# A minibinder on a PIN domain: side chains at the interface

The target is a ribonuclease PIN domain-containing protein from Candidatus Nanohaloarchaea, possibly one domain of a longer chain. PIN domains are typically metal-dependent nucleases.

Target sequence: MDAIVDSNVIIHGSKIRNLGEIYTVPGVQKEMKSQDASKKIQNSGINLMKAPEQEVSKVEQMSGRINSPTSKVDEKLVALALSTNTKVISDDKGVQNLALHLGIEFEGFMEEAITEEREWKKVCDRCGQERSNPTCRRCGSESFERKPR

The binder is a 92-residue minibinder.

Starting design: MSFEEFYEEVRELAEEEFGDFEVYVFRLKKSKKFEFVEVKLIVDDKDEAYELLIKLLDEFDENVDDSDFAIMVRPLDREEFEESKDEYEELL

A model of the two together, with the target as the first chain:
Amino acid sequence: MDAIVDSNVIIHGSKIRNLGEIYTVPGVQKEMKSQDASKKIQNSGINLMKAPEQEVSKVEQMSGRINSPTSKVDEKLVALALSTNTKVISDDKGVQNLALHLGIEFEGFMEEAITEEREWKKVCDRCGQERSNPTCRRCGSESFERKPR
Amino acid sequence: MSFEEFYEEVRELAEEEFGDFEVYVFRLKKSKKFEFVEVKLIVDDKDEAYELLIKLLDEFDENVDDSDFAIMVRPLDREEFEESKDEYEELL
């Protein structure tokens, strides 16, 4: 069975046996600046695949709707999973949550996977107002907190 | 853009950027609805190749229209390429 993996799985996975093709995104390679970490990708036979931009946009749209606490790299991982209909293996709860919202199969690696969807709201950390804009319209602050919706 | 047009743009970019290397560009399918392009770079030092392949993907993002198709990149040493060559010939 094919799988899409994040940095943590690559770094700490000693062997990914009995899986089909293993994929990750170029952003994961860029994050792994250590010589040893880069050699893990090479020696494990992991494929670097760039997801179609249409699928990246779909994931970014969902992420924005729920104010997901995920990086652009995380969202590209999920986009690759969406486009290929391939499960994601990750302990990152944000990655798992995006996958759950989008109907993508996922597993935890060393921890139990989530079972319930989550959403967040962004609130200005100066004035406490919920906002959707990069800059708070009331006070001009660019700082915010994510809180459970 | 069609998948064939996408393939030709990737191939042209790869051949331009890796003219000093042995490079192959393939059209592949993972499923009936998922077609993608693979760029293979044949090198002695795969660490060097990953940096070059990531640079190619960044240039692709800057120079080729947004598309609905994926690109996979893979460096191989000569031994790995020769071991896989029969499989490619059957697929091509």
């Amino acid at each position: 069975m094919d799988a899409i993996v994040d940095s943590n799985v690559i770094i700490h996975g000693s062997k990914i046996r009995n899986l089909g093709e293993i994929y990750t995104v170029p952003g994961v390679q860029k994050e792994m600046k250590s010589q040893d970490a880069s050699k893990k990708i090479q020696n494990s036979g992991i494929n670097l695949m760039k997801a179609p931009e249409q699928e990246v946009s779909k994931v970014e749209q969902m992420s924005g709707r729920i104010n997901s606490p995920t990086s652009k790299v995380d969202e590209k991982l999920v986009a690759l999973a969406l486009s290929t209909n391939t499960k994601v293996i990750s302990d990152d709860k944000g990655v798992q949550n995006l996958a759950l919202h989008l109907g993508i199969e996922f597993e935890g690696f060393m921890e139990e996977a989530i079972t319930e969807e989550r959403e967040w709201k962004k609130v200005c950390d100066r004035c406490g107002q919920e906002r959707s804009n990069p800059t708070c319209r009331r006070c001009g602050s660019e700082s915010f907190e994510r809180k459970p919706r | 853009m069609s998948f064939e047009e996408f393939y030709e743009e990737v191939r042209e970019l790869a051949e331009e950027e890796f003219g000093d290397f042995e490079v192959y560009v393939f059209r592949l399918k993972k499923s009936k609805k998922f077609e993608f392009v693979e760029v293979k770079l044949i090198v002695d030092d795969k660490d060097e190749a990953y940096e070059l392949l990531i640079k190619l993907l960044d240039e692709f993002d800057e120079n080729v229209d947004d598309s609905d198709f994926a690109i996979m990149v893979r460096p191989l040493d000569r031994e790995e390429f020769e071991e896989s060559k029969d499989e490619y010939e059957e697929l091509l």

Structures and outcomes alike are computed, not measured, and any predicted effect on binding may be wrong.

In the starting model, the binder's third strand runs beside the target strand N47–K50. Binder I71 and V73 pair with target K50 and L48 through their backbones, while M72 covers target Y23, N47 and M49. The binder's second helix lies over target helices: Y50 rests against I41, Q42 and L48, I54 and L57 reach P26, and D58 and D61 form salt bridges with target K30 and K50. From the first two strands, binder K30 pairs with target D2, and F34 and F36 cover M49. Each round below is compared with the best design so far.

## Round 1: F34L/Y50R/D58F/D68N

Four replacements are made together. F34 sits on strand 2 against target M49, S83 and T84. Y50, on helix 2, covers I41, Q42 and L48, and D58, further along that helix, holds target K30 in a salt bridge. D68 lies in a loop, making slight contact with P52 and Q54.

The variant is predicted to bind far worse, and the starting design stays the best so far. Its modelled placement is too uncertain for new contacts to be read. One plausible contributor is D58F, since phenylalanine cannot pair with the charge of target K30, but the four effects cannot be separated.

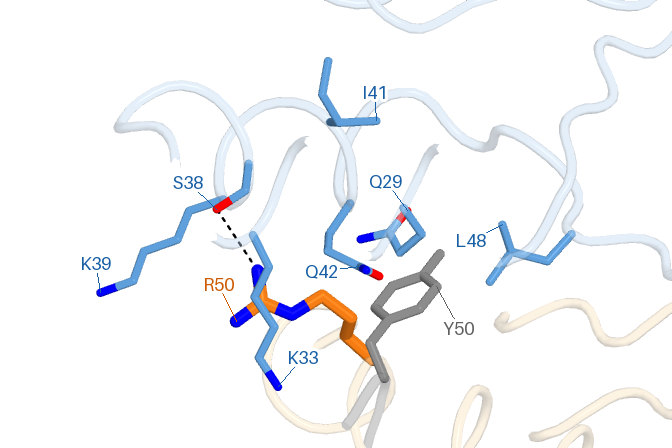
Close-up of Y50R, with the old side chain in gray, the new one in orange and target residues Q29, K33, S38, K39, I41, Q42 and L48 in blue. Throughout, dashed lines are the polar contacts of just the one model drawn; a bond that most other predictions lack is treated as absent in the text.

## Round 2: K32Q/F60I/M72E/R74K

K32, in a loop, and F60, on helix 2, have no steady contact with the target. On strand 3, M72 covers target Y23, N47 and M49, and R74 hydrogen-bonds to N47.

This combination comes out ahead in the prediction and becomes the best design so far, so all four replacements are carried forward. E72 still rests against N47 and M49 but leaves Y23, while K74 has only a light touch on N47. Q32 and I60 remain without steady contacts. The interface has, if anything, thinned, so the contacts do not explain the gain, and no single replacement can claim it.

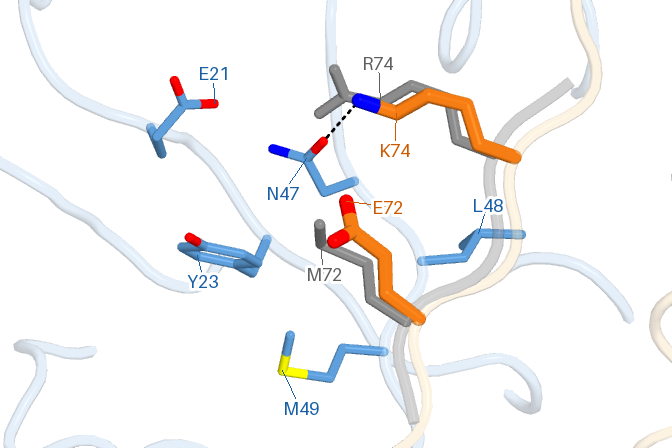
Close-up of M72E and R74K, with target residues E21, Y23, N47, L48 and M49.

## Round 3: A70P

A single replacement is made in the loop leading into strand 3, where A70 sits against target M49 and P52.

The predicted effect is positive, and A70P is carried forward in the new best design so far. P70 keeps both neighbors. Elsewhere, the side chain of binder K33 gains a hydrogen bond to the backbone of target N85, while binder K30 loses its contacts with Y23 and T84, and F34 its contact with S83. Proline restricts the backbone, so a likely reason is a loop held more firmly in place.

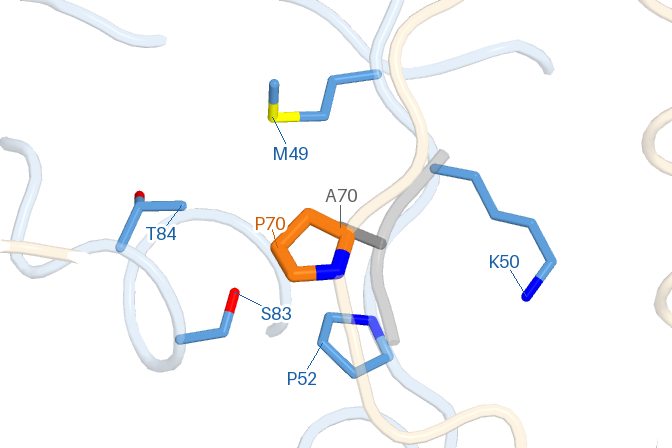
Close-up of A70P, with target residues M49, K50, P52, S83 and T84.

## Round 4: D47G/I71T/V73A/K74E

D47, on helix 2, rests against target S38 and K39. The other three positions are on strand 3: I71 pairs with K50 through its backbone and also covers it with its side chain, V73 does the same with L48, and K74 hydrogen-bonds to N47.

The group is predicted to be very harmful, and the best design so far is unchanged. No trustworthy placement emerges, so the new contacts are unknown. Threonine is more polar than isoleucine and alanine smaller than valine, so weaker hydrophobic cover along the target strand may contribute; the round does not show which replacement matters most.

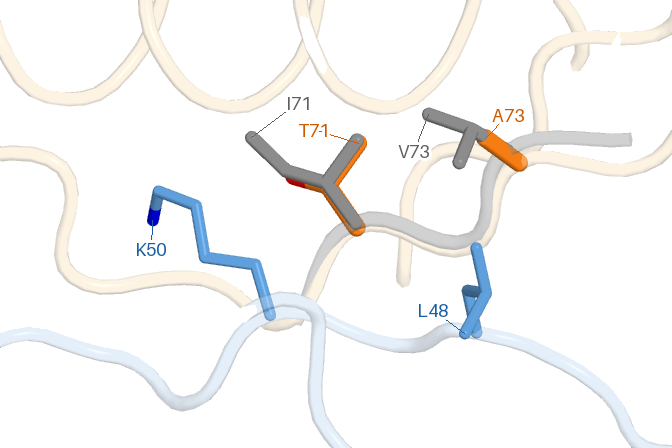
Close-up of I71T and V73A, with target residues L48 and K50.

## Round 5: F34V

F34 is replaced alone. In the best design so far it lies on strand 2 against target M49 and T84.

The prediction shows essentially no change, and the best design so far keeps its phenylalanine. V34 stays against T84 but leaves M49. Binder K30 gains contacts with D2, Y23 and T84, while K33 loses its hydrogen bond to the backbone of N85. Valine is smaller but still hydrophobic, which may be enough here.

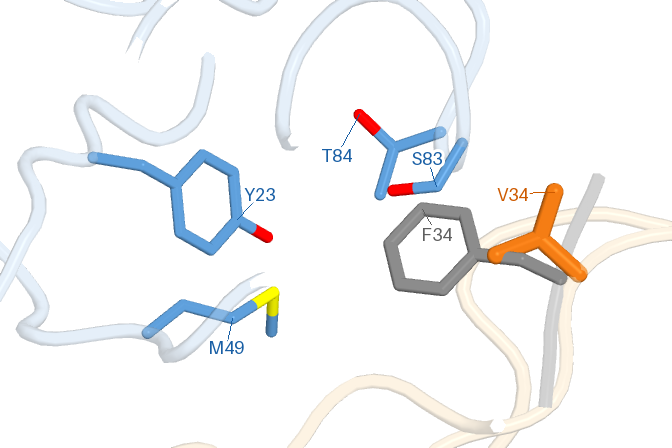
Close-up of F34V, with target residues Y23, M49, S83 and T84.

## Round 6: K30N/D61Q/S67Y/F69L

Binder K30, on strand 1, forms a salt bridge with target D2. D61, on helix 2, forms another with K50, though it also lies near the like-charged E53. In the loop before strand 3, S67 shares a backbone-to-backbone hydrogen bond with E53, and F69 grazes K50 and P52.

The variant falls far behind in the prediction and is not carried forward. N30 now hydrogen-bonds to Y23, Q61 rests against K50 without a salt bridge, Y67 only brushes P52, and L69 touches what F69 did. The lost charge pairing at D61 and the lost backbone bond at S67 are both plausible causes, but neither is isolated.

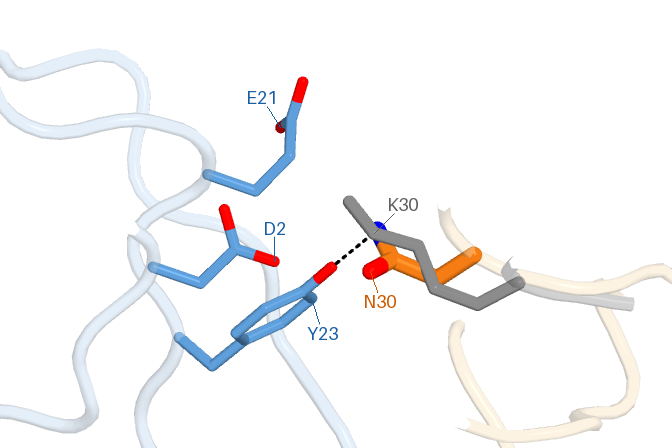
Close-up of K30N, with target residues D2, E21 and Y23.

## Round 7: F36K/Y50W/F69Q/I71L

F36, on strand 2, covers target M49. Y50 rests against S38, I41 and L48 from helix 2. F69 makes light loop contacts with K50 and P52, and I71 pairs with K50 through its backbone while covering it.

The predicted effect is strongly negative, so the best design so far stands. Yet K36 still reaches M49, W50 covers I41, Q42 and L48, and L71 keeps both of its contacts; Q69 touches only P52. Binder K33 takes over the salt bridge with D2 from binder K30. A charged lysine suits hydrophobic M49 less well than phenylalanine does, which may contribute, but the contacts do not account for so large a drop.

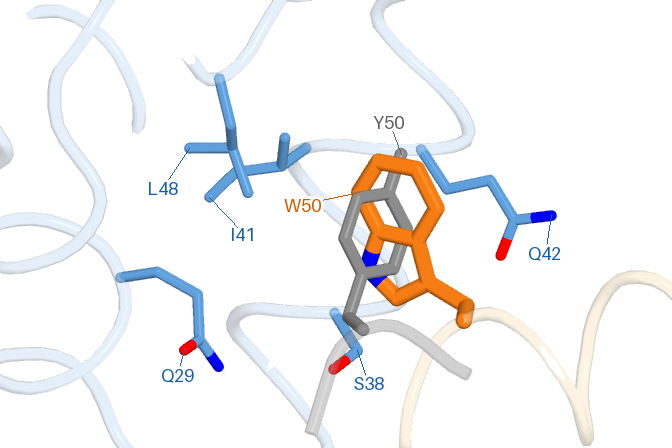
Close-up of Y50W, with target residues Q29, S38, I41, Q42 and L48.

## Round 8: Y50V/L57K/D68E/E72Q

Y50 again starts against target S38, I41 and L48. L57, further along helix 2, covers P26 and K50. D68 has a slight hold on P52 and Q54, and E72, on strand 3, sits against N47 and M49.

This set is predicted to bind much worse, and it is dropped. The variant has no dependable modelled placement. L57K would put a positive charge where leucine had been beside the positive K50, a likely source of repulsion, though the other three replacements may share the blame.

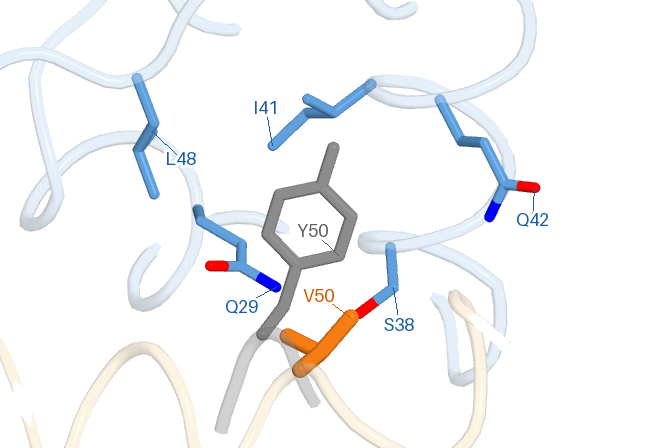
Close-up of Y50V, laid onto the earlier design's pose, with target residues Q29, S38, I41, Q42 and L48.

## Round 9: V73A

V73 is replaced alone. It sits on strand 3, bonded to target L48 through its backbone and covering the same residue with its side chain.

Despite being a single, modest trim in size, the replacement comes out far behind in the prediction, and V73 stays. A73 keeps the backbone hydrogen bond but loses the side-chain contact with L48. D61 now lies against K50, and K33 loses its bond to the backbone of N85. The likely reason is that alanine is too small to cover hydrophobic L48.

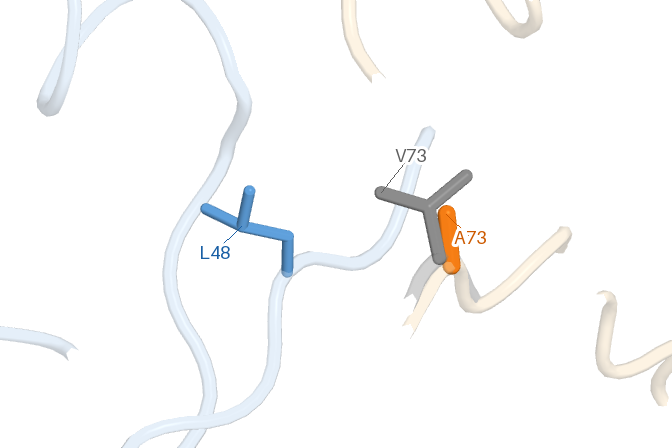
Close-up of V73A, with target residue L48.

## Round 10: A14G/I54L/S67A/E72M

A14, on helix 1, has no steady target contact. I54, on helix 2, covers target P26, Q29, K30 and L48. S67 shares its backbone bond with E53, and E72 rests against N47 and M49.

The group is predicted to be very harmful, leaving the best design so far in place. M72 regains Y23 alongside N47 and M49, and A67 keeps the backbone bond, but L54 retains only Q29. Y50 gains a hydrogen bond to S38 and loses L48. These mixed shifts do not explain so large a drop, and no replacement is isolated.

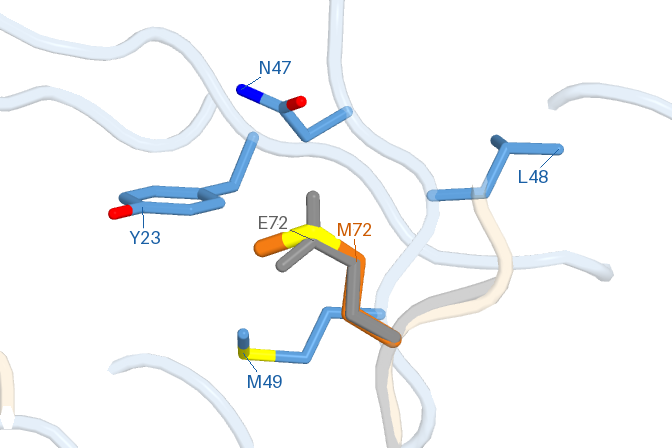
Close-up of E72M, with target residues Y23, N47, L48 and M49.

## Round 11: I54L

I54 is replaced alone, starting from its contacts with target P26, Q29, K30 and L48.

The replacement is predicted to be harmless, with no meaningful gain, so isoleucine is retained. L54 keeps P26 and K30 but gives up Q29 and L48. Leucine and isoleucine are similar in size and both hydrophobic, which probably explains the tolerance.

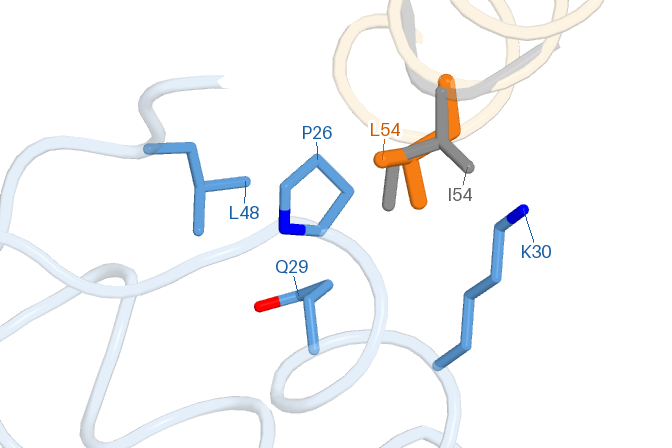
Close-up of I54L, with target residues P26, Q29, K30 and L48.

## Round 12: D47E/Y50H/L57K/D58N

All four positions lie on helix 2. D47 rests against target S38 and K39, Y50 against S38, I41 and L48, and L57 against P26 and K50, while D58 forms its salt bridge with target K30.

The variant is predicted to bind far worse and is set aside. Its placement is again too unsure to read contacts from. L57K adds positive charge near K50 and D58N removes the negative charge facing target K30, so poorer charge matching is a reasonable inference for the group.

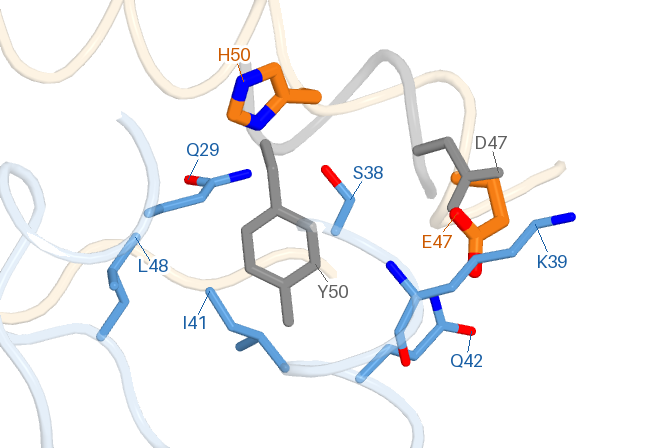
Close-up of Y50H and D47E, laid onto the earlier design's pose, with target residues Q29, S38, K39, I41, Q42 and L48.

## Round 13: K30A/L57F/D58I/P70V

Binder K30 and D58 form salt bridges with target D2 and K30 respectively. L57 covers P26 and K50, and P70 sits against M49 and P52 in the loop.

Here too the predicted effect is strongly negative, and nothing is carried forward. A30 has no steady contact, and I58 merely rests against target K30. F57 and V70 actually gain neighbors: L48 and M49 for the first, T84 for the second. Extra contact does not rescue the design, perhaps because uncharged I58 cannot pair with target K30, though the round does not isolate this.

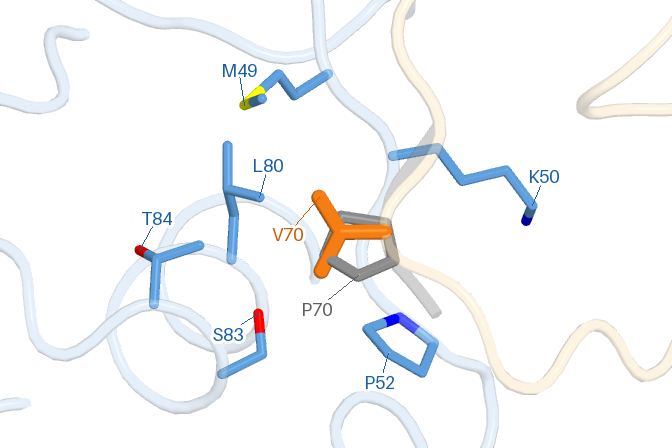
Close-up of P70V, with target residues M49, K50, P52, L80, S83 and T84.

## Round 14: K46V/D61E/D68K/F69H

K46, on helix 2, lies against target Q42. D61 forms its salt bridge with K50 close to E53, while D68 and F69 make slight loop contacts, the former with P52 and Q54, the latter with K50 and P52.

The prediction barely separates this variant from the best design so far, which is kept. V46 still covers Q42, E61 lies against K50 and E53, K68 rests on Q54, and H69 grazes P52. Keeping a negative charge near K50 may help explain the tolerance.

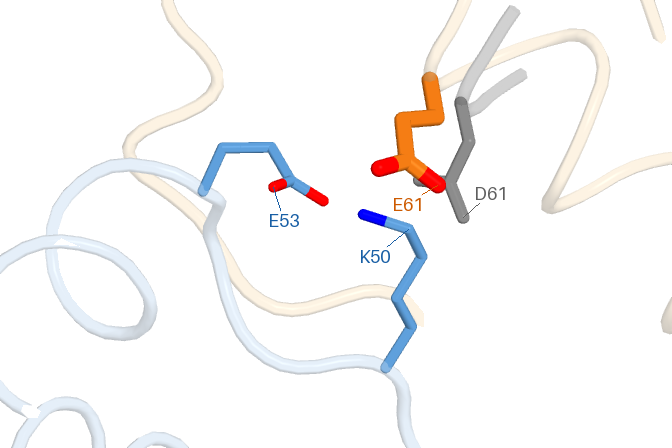
Close-up of D61E, with target residues K50 and E53.

## Round 15: K30N/I54L/D58E/D68L

Binder K30 pairs with target D2, I54 covers P26, Q29, K30 and L48, D58 pairs with target K30, and D68 lightly touches P52 and Q54.

Taken together, the replacements are predicted to be neither helpful nor harmful, and the best design so far remains. N30 hydrogen-bonds to D2 and Y23, L54 keeps P26 and K30, E58 preserves the salt bridge, and L68 rests on Q54. Glutamate carries the same charge as aspartate, a likely reason that position 58 tolerates the change.

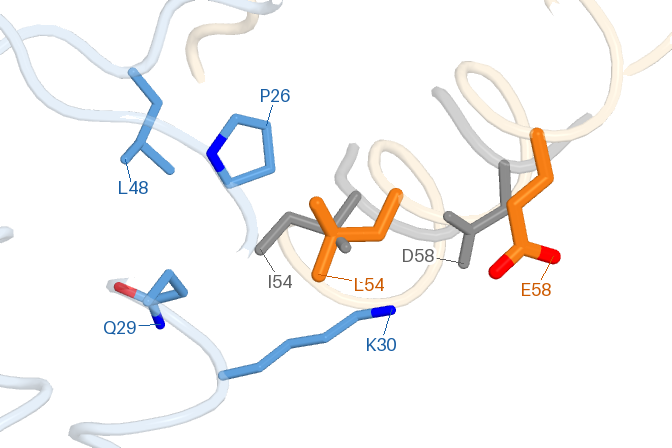
Close-up of I54L and D58E, with target residues P26, Q29, K30 and L48.

## Round 16: K46R

K46 is replaced alone, from its place on helix 2 against target Q42.

The predicted effect is neutral, and lysine stays. R46 holds the same contact with Q42, and binder E51 gains a salt bridge with target K33. Arginine and lysine are both long and positively charged, so the similar result is unsurprising.

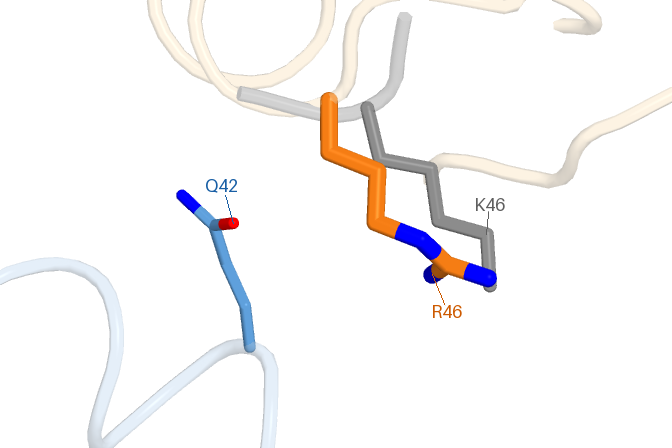
Close-up of K46R, with target residue Q42.

## The resulting design

The best design overall is the one reached in round 3, carrying K32Q/F60I/M72E/R74K and A70P. It is predicted to bind far better than the starting design.

Final design: MSFEEFYEEVRELAEEEFGDFEVYVFRLKKSQKFEFVEVKLIVDDKDEAYELLIKLLDEIDENVDDSDFPIEVKPLDREEFEESKDEYEELL

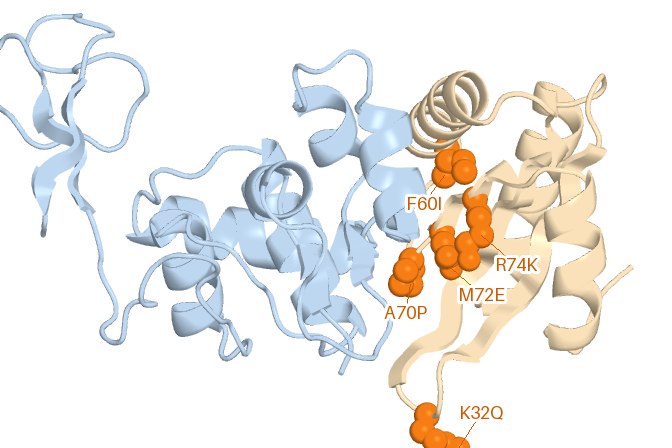
The whole final complex, with the target in pale blue, the binder in pale orange and the side chains that differ from the start as orange spheres.

## What this target wants from a binder

The predictions favor a well-covered strand against target N47–K50. The clearest lesson is V73: alanine alone is predicted to be very harmful, so this position needs enough bulk to cover L48. Proline at position 70 is the one gain seen in isolation. Glutamate at 72 belongs to a favorable group, while replacing it with glutamine or methionine appears only in unfavorable ones.

On helix 2, the predictions favor keeping Y50 over I41 and L48 and L57 over P26, though neither is tested alone. Lysine at 57, close to K50, is best avoided, with the same caveat. An acid at 58 and at 61 suits target K30 and K50: glutamate is tolerated at both in mixed rounds, whereas uncharged substitutes appear only in harmful groups.

Other positions are more forgiving. F34V, I54L and K46R are each predicted to be harmless alone, and K30N is tolerated in one group. Added contacts are not a reliable guide, since several variants gain them and still fall far behind.